Q: What is the starting design, and how does it sit on its target?

A: The target is an ArsR family transcriptional regulator: MHRKIPLDNQKLFEKIGELSNISKFRIIELTQNKEISITLLAKKANLAFNKCSNYCSELENLNLVMKEKKGKNVFVKSKVNLGKLSSVLNTLSTRL

The starting design is a 94-residue minibinder: SEEEEEELTEEDEEEVKEAIEALEELADALTEELKEQASEETVELFKQLAGGLLKAAKEEVKKKKSLKARKQVIKKYMQIIPFLFLLIMAQANQ

This is the structural model for those sequences.
């Protein structure tokens, strides 16, 4: 049984804000249904390779993706199912 | 941002209200998606935390003076709330 999060939610919200960014969400989207190499993922997400690699490591530490080395390449796949979230986010963000 | 204070028109106020409603719709959609994948306890945890984030967003919006700054706050929370969903999903899969 999970406990309620304490009333000091400001620190939690600040940490979530620090961890969140659009590129990490994009990585989760791109790896929903298939594993993809970090090299190709960086291109699709419009990121420098080192930045993409660092984001994938952060996401792995958060248990949001898995990484598997296959030869010279590292492949990434999401561990969470977004369902319709990507479509909803895109629709609502265009209102801003 | 801008040096001068920008007074919000009635149209600006309605635009901010609609943007906040979009944020609330996002939280509701995430709650419904979570119901498909997680326990009632996990869903309740998300609802409590997302509710806190929505309250924080509304309070932060009130502190901003311009339409642009208010919308920027809402855009920030449009990233934070879905990331909370991801973290809760990752934890529930443990």
């Amino acid at each position: 049984m999970h406990r309620k999060i304490p009333l000091d939610n400001q620190k939690l919200f600040e940490k979530i804000g620090e961890l969140s960014n659009i590129s990490k969400f994009r990585i989760i989207e791109l790896t929903q249904n298939k594993e993809i190499s970090i090299t190709l993922l960086a291109k699709k997400a419009n990121l420098a390779f080192n930045k993409c690699s660092n984001y994938c490591s952060e996401l792995e530490n958060l248990n949001l993706v898995m990484k598997e080395k296959k030869g010279k390449n590292v492949f990434v796949k999401s561990k969470v199912n977004l369902g319709k979230l990507s479509s909803v986010l895109n629709t609502l963000s265009t209102r801003l | 941002s801008e040096e001068e204070e920008e007074e919000l028109t009635e149209e600006d106020e309605e635009e901010v209200k609609e943007a906040i409603e979009a944020l609330e719709e996002l939280a509701d959609a995430l709650t419904e998606e979570l119901k498909e994948q997680a326990s009632e306890e996990t869903v309740e945890l998300f609802k409590q935390l997302a509710g806190g984030l929505l309250k924080a967003a509304k309070e932060e919006v009130k502190k901003k003076k311009s339409l642009k700054a208010r919308k920027q706050v809402i855009k920030k929370y449009m990233q934070i709330i879905p990331f909370l969903f991801l973290l809760i999903m990752a934890q529930a899969n443990q």

The structures and outcomes here are all computed predictions, and none has been checked by experiment. The binder's first helix lies along the target's C-terminal helix, from Leu85 to Arg95, and its second meets target Leu12 and Phe13. Its third runs through the middle of the site, against target Ile16, Phe25, Leu62 and Leu64. Each mutant is compared with the template, the best design up to that point.

Q: True or false: Glu33Asn is predicted to make this a weaker binder.

A: True, it is predicted to be far weaker. Glu33, on the binder's first helix, rests against target Gly83, and with asparagine the model cannot place the binder reliably. The shorter polar side chain may reach this edge of the site poorly.

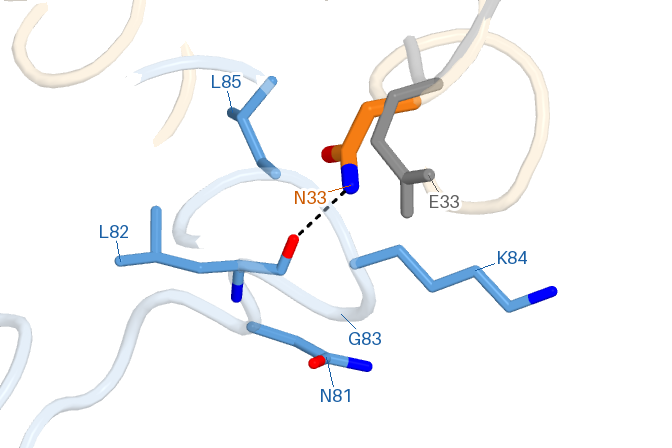
Glu33Asn near target Gly83, Lys84 and Leu85, with the old side chain gray, the new one orange and target residues blue. In every panel, a dashed line is a polar contact in that particular model; the text follows the consensus of the predictions, so the two can differ.

Q: If we swap in Thr42Leu, does the modelled binder hold on any differently?

A: Yes, it is expected to lose some hold. Neither residue at this second-helix position keeps steady contact with the target. Binder Ala90 loses its backbone hydrogen bond to target Asn63, so the effect may be indirect.

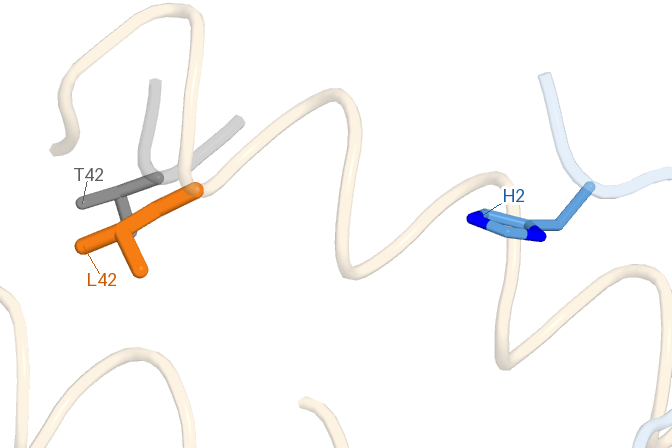
Thr42Leu, shown with target His2.

Q: What does Lys71Met do to predicted binding?

A: It weakens predicted binding sharply. Lys71, on the binder's third helix, only grazes target Leu96, yet the mutant has no dependable binding pose. The change removes a positive charge, but so faint a contact does not explain the loss.

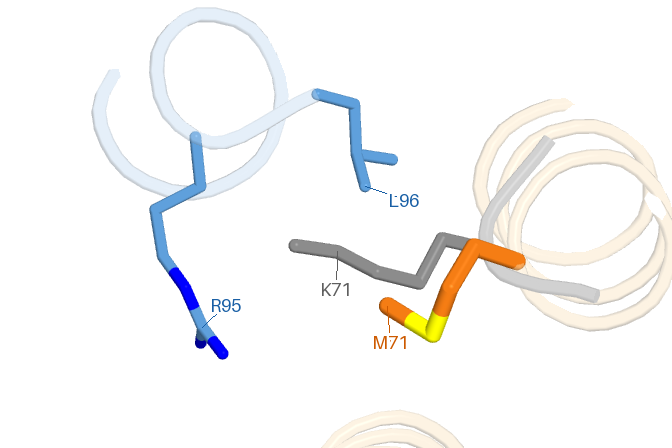
Lys71Met beside target Arg95 and Leu96.

Q: Does Leu86Phe with Gln94Pro gain or lose computed affinity against the template?

A: It loses a great deal of computed affinity, and its placement becomes uncertain. Binder Leu86 nestles among target Phe25, Ile28 and Leu64, while the terminal Gln94 just brushes target Asn63. A rigid ring could crowd that hydrophobic pocket, though the proline may also contribute.

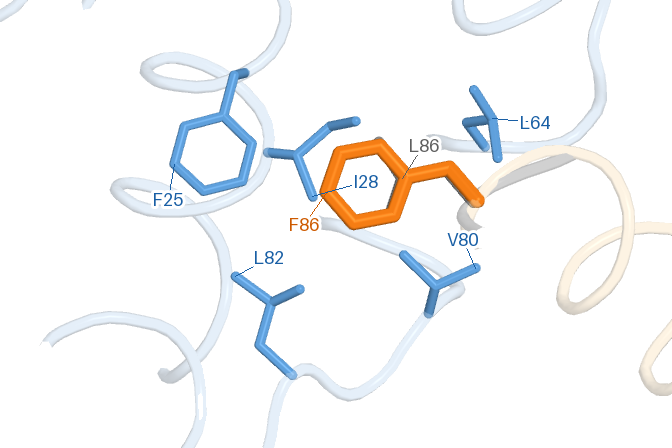
Leu86Phe among target Phe25, Ile28 and Leu64.

Q: I need predicted binding at least as good as the template's. Does Gln48Glu with Leu49Val clear that bar?

A: No, it is predicted to fall short. On the binder's second helix, position 48 has no lasting target contact either way. Leu49 presses against target Leu12 and Phe13, which the shorter valine hardly reaches, and binder Phe83 loses target Ile16 and Lys24. Thinner hydrophobic packing is plausible, but this pair cannot separate the changes.

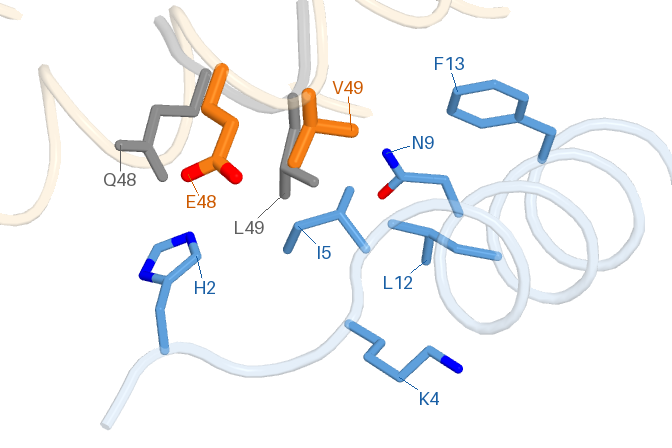
Leu49Val and Gln48Glu near target Ile5, Leu12 and Phe13.

Q: Would Ile80Lys be expected to hurt how the binder sticks?

A: Yes, it is predicted to hurt. Ile80, on the binder's third helix, covers target Ile16 and Gly17. Lysine keeps only Ile16, and binder Phe83 slips off target Lys24. A charged tip probably suits this nonpolar surface less well than a branched hydrocarbon.

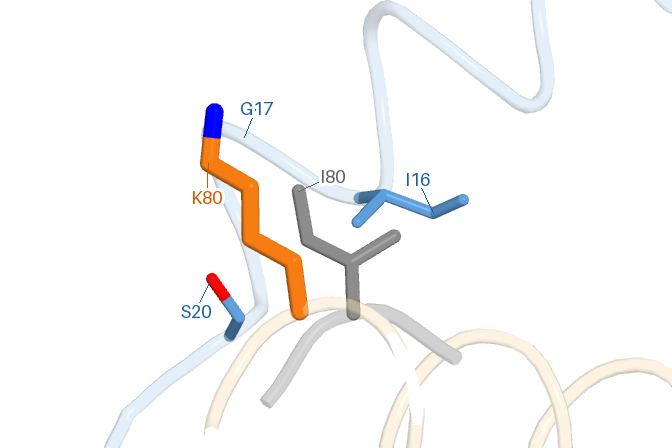
Ile80Lys facing target Ile16, Gly17 and Ser20.

Q: True or false: Ala22Leu with Gly52Ala gives a weaker binder in the model.

A: True, the modelled binding is weaker. On the binder's first helix, Ala22 skims target Leu92 and Arg95, whereas leucine leans on Arg95 and Leu96. On the second, Ala52 firms up glycine's faint contact with target Phe13. These closer contacts do not explain the decline, and either change could be responsible.

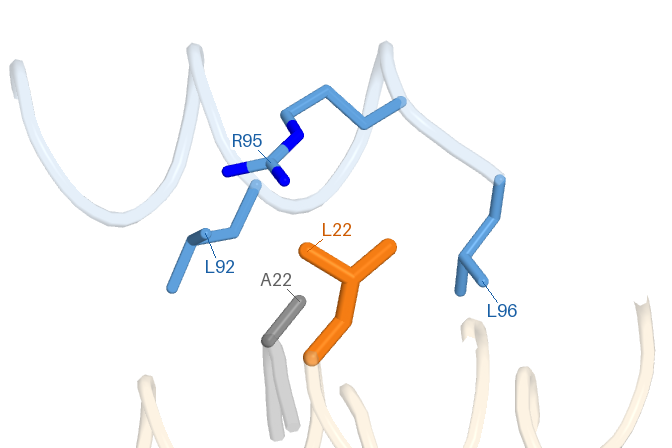
Ala22Leu beside target Leu92, Arg95 and Leu96.

Q: If we swap in Glu33Met, does the predicted hold change?

A: Yes, it is predicted to hold on better. Where binder Glu33 meets target Gly83, methionine lies against Lys84 and Leu85, and binder Leu86 gains target Leu82 and Leu85. In exchange, binder Leu30 leaves target Leu85, and binder Gln37 loses target Asn81, hydrogen bond included. A long nonpolar chain seems to suit this spot, which fits the poor result with asparagine. Met33 joins the template.

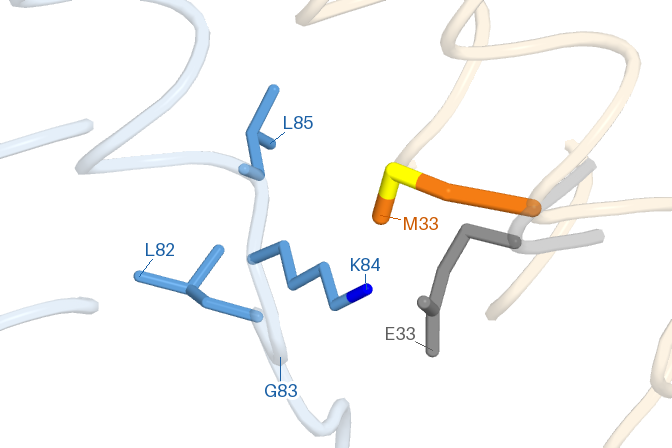
Glu33Met alongside target Gly83, Lys84 and Leu85.

Q: What do Leu26Phe and Phe85Ser together do to modelled binding?

A: They weaken modelled binding greatly, leaving no trustworthy pose. Binder Leu26 fits against target Leu89 and Leu92, and binder Phe85 against target Leu85. One change adds bulk while the other trades a ring for a small polar group, so either could disturb the packing along this leucine-rich helix.

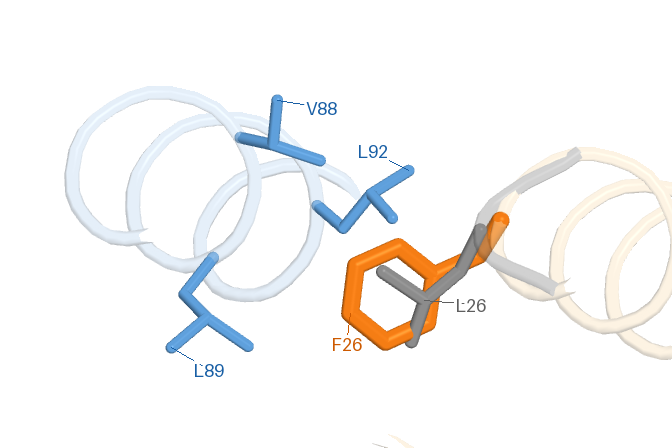
Leu26Phe opposite target Val88, Leu89 and Leu92.

Q: Does Lys75Ser gain or lose predicted affinity?

A: Neither; predicted affinity is about the same. Lys75, on the binder's third helix, lies against target Leu96, which serine scarcely reaches. That peripheral contact appears dispensable, and the template keeps lysine.

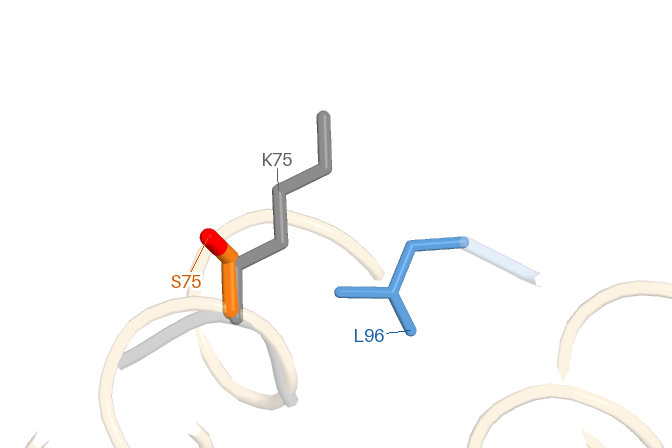
Lys75Ser next to target Leu96.

Q: Does Ala22Ile at least match the template in the predictions?

A: Yes, and it is predicted to surpass it. In this template binder Ala22 meets only target Arg95, while isoleucine spans Leu92, Arg95 and Leu96. The extra hydrophobic coverage apparently outweighs binder Glu25 losing target Leu92 and binder Lys71 losing target Leu96. The earlier leucine misses Leu92, but it comes with Gly52Ala on an older template, so the comparison is loose. Ile22 is carried forward.

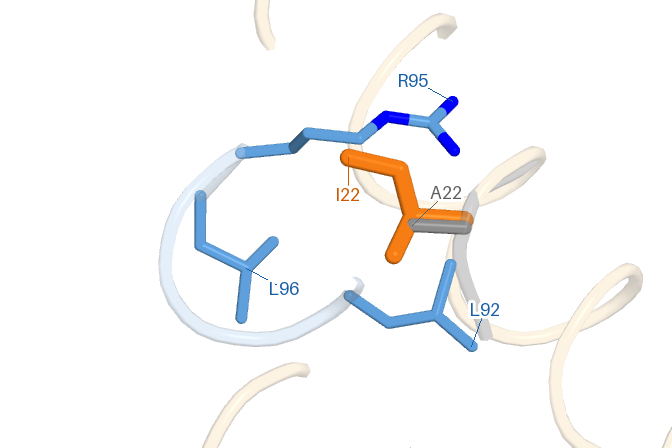
Ala22Ile against target Leu92, Arg95 and Leu96.

Q: Would Pro82Tyr hurt the binder's predicted grip?

A: Yes, it is predicted to hurt badly. Pro82, on the binder's third helix, tucks against target Phe25 and Leu89. With tyrosine the model finds no convincing arrangement, perhaps because the space is too tight for a large ring.

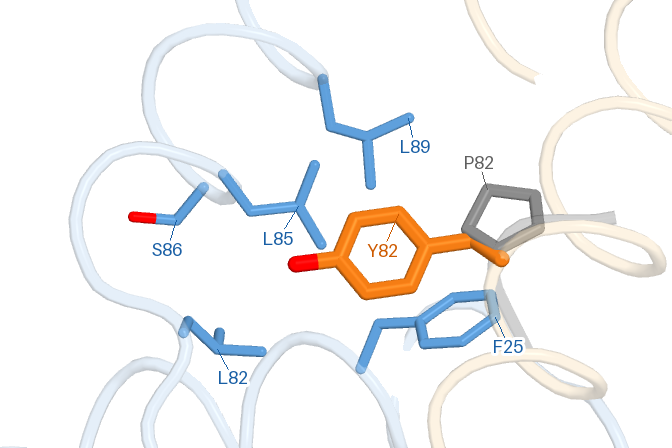
Pro82Tyr amid target Phe25, Leu85 and Leu89.

Q: True or false: Met78Gln with Gln79Ile lowers computed affinity.

A: True, computed affinity drops steeply and the pose is unresolved. Binder Met78 rests on target Leu92, while binder Gln79 lightly touches target Ser20, Asn21, Ile22 and Phe25. Glutamine puts a polar group by a leucine, and isoleucine branches close to the helix backbone. Either might be the cause.

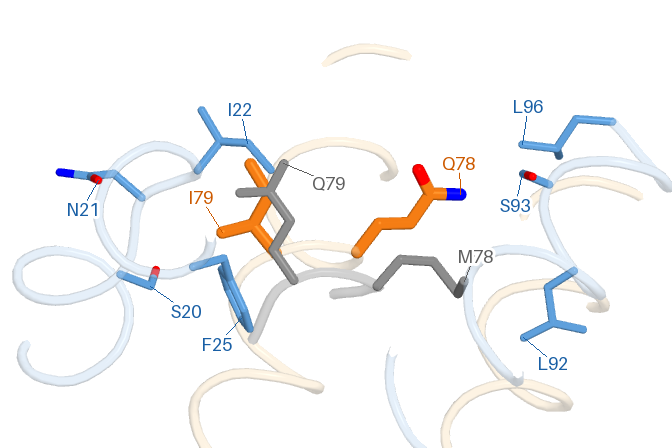
Gln79Ile and Met78Gln near target Ile22, Phe25 and Leu92.

Q: If we swap in Ala90Leu, does the binder hold on differently in the model?

A: Yes, it is predicted to lose much of its hold. Ala90, late in the binder's third helix, sits against target Asn63 and forms a backbone hydrogen bond with it. Leucine touches Asn63 and Val80 but lacks that bond, and binder Asn93 loses its own to the backbone of target Lys79. The added bulk may push the helix end away.

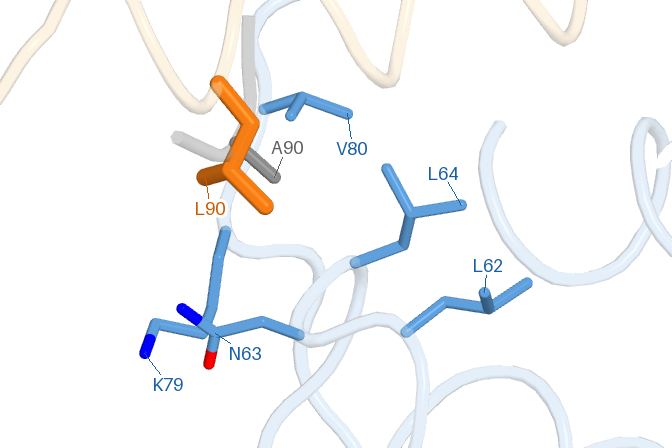
Ala90Leu between target Asn63 and Val80.

Q: What is Gln79Pro expected to do to binding?

A: It is expected to weaken binding severely. Binder Gln79's light contacts with target Ser20, Asn21, Ile22 and Phe25 shrink to Ser20 and Phe25. Proline also has no backbone amide hydrogen to donate, so it may distort the third helix.

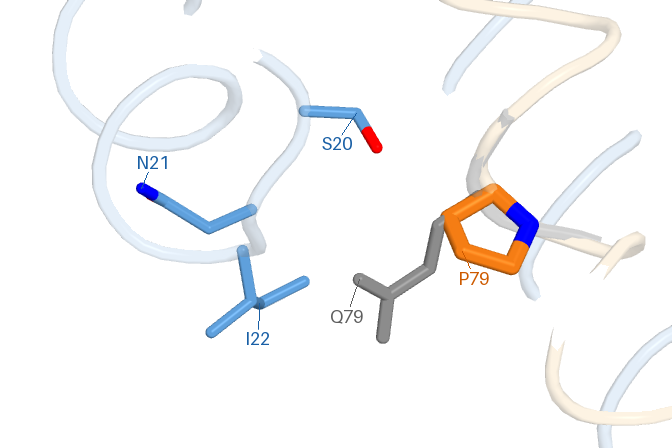
Gln79Pro by target Ser20, Asn21 and Ile22.

Q: Does Gln79Leu with Pro82Ala gain or lose modelled affinity?

A: It gains modelled affinity. Binder Leu79 settles firmly against target Ser20, Asn21, Ile22 and Phe25, which glutamine only skims. Binder Ala82 meets target Leu85 and Leu89, where proline meets Phe25 and Leu89. Binder Leu30 regains target Leu85, and binder Ile74 and Lys75 pick up target Leu96. However, binder Phe83 gives up target Ile16 and Leu62, and binder Ala90 loses its hydrogen bond to target Asn63.

Leucine may fill the site better while alanine makes the helix more regular, but neither is tried alone. Both enter the template.

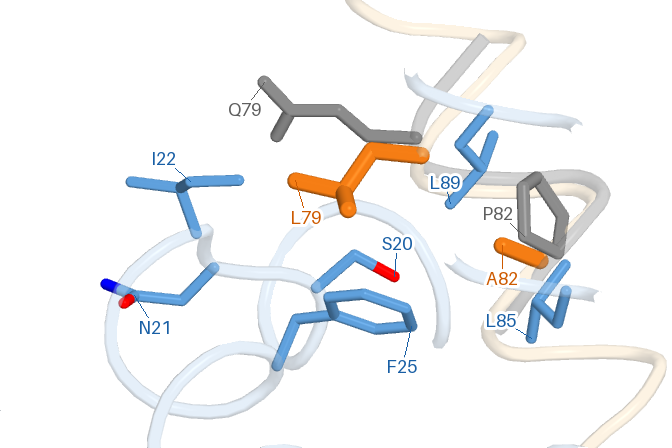
Gln79Leu and Pro82Ala with target Ser20, Ile22, Phe25, Leu85 and Leu89.

Q: I need to keep that predicted strength. Does Leu87Ile clear the bar?

A: Yes, it is predicted to roughly match it. Binder Leu87 touches target Leu62 and Leu64. Isoleucine keeps only Leu64, but binder Leu86 also gains that residue, which may compensate. The template retains leucine.

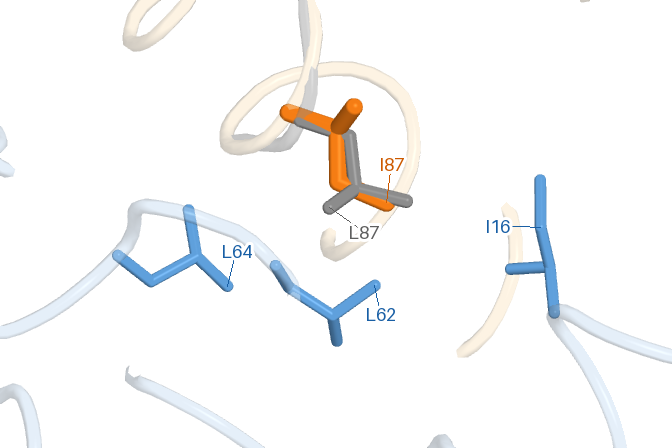
Leu87Ile near target Leu62 and Leu64.

Q: Would Gln48Glu by itself hurt predicted binding?

A: No, the predictions show no real effect. Binder Gln48 now brushes target Arg3 and Ile5. Glutamate brushes only Ile5, which binder Leu45 also picks up. This points to Leu49Val as the likelier cause of the earlier pair's decline, although the template differs. Gln48 stays.

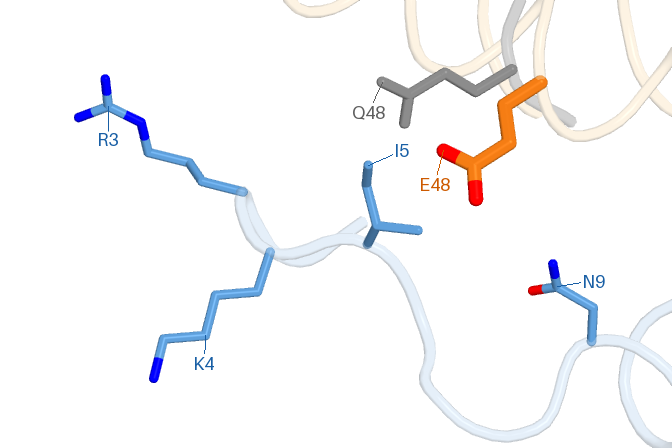
Gln48Glu near target Arg3 and Ile5.

Q: Which design is best overall?

A: The one carrying Ala22Ile, Glu33Met, Gln79Leu and Pro82Ala. It is predicted to bind far better than the start, with a confidently modelled interface.

Its sequence is: SEEEEEELTEEDEEEVKEAIEILEELADALTEMLKEQASEETVELFKQLAGGLLKAAKEEVKKKKSLKARKQVIKKYMLIIAFLFLLIMAQANQ

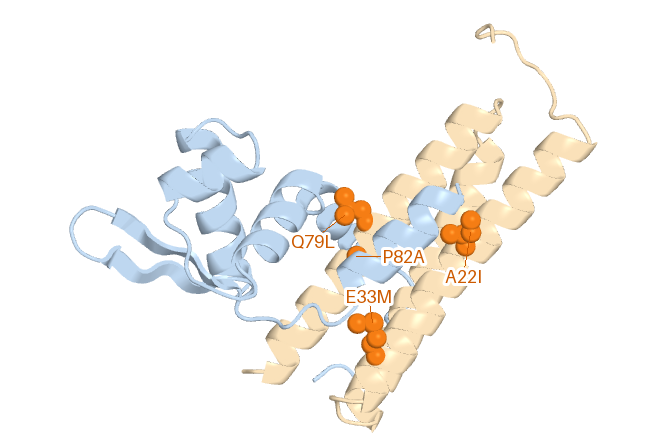
The whole final complex, with the target pale blue, the binder pale orange and side chains that differ from the start as orange spheres.

Q: What does this target want from a binder?

A: The predictions favor broad, well-fitted hydrophobic contact. Along the target's C-terminal helix, they favor isoleucine at binder position 22 and a long nonpolar methionine at 33. Binder Leu26, Leu30, Met78 and Phe85 complete that surface, and binder Glu25 forms a salt bridge with target Arg95.

In the centre, they favor binder Leu79 paired with a small Ala82, with binder Phe83 and Leu86 also against target Phe25. Binder Ile80 covers target Ile16 and Gly17, and binder Leu49 and Leu53 cover target Phe13. Binder position 90 does better as alanine than leucine, while 48, 75 and 87 tolerate the replacements tried.

On the binder, the predictions argue against bulk at 82 or 90, proline at 79, lysine at 80, asparagine at 33 and probably a shorter side chain at 49. Hydrophobicity alone is not enough: Thr42Leu and Lys71Met, where the binder has little or no target contact, both lower predicted binding.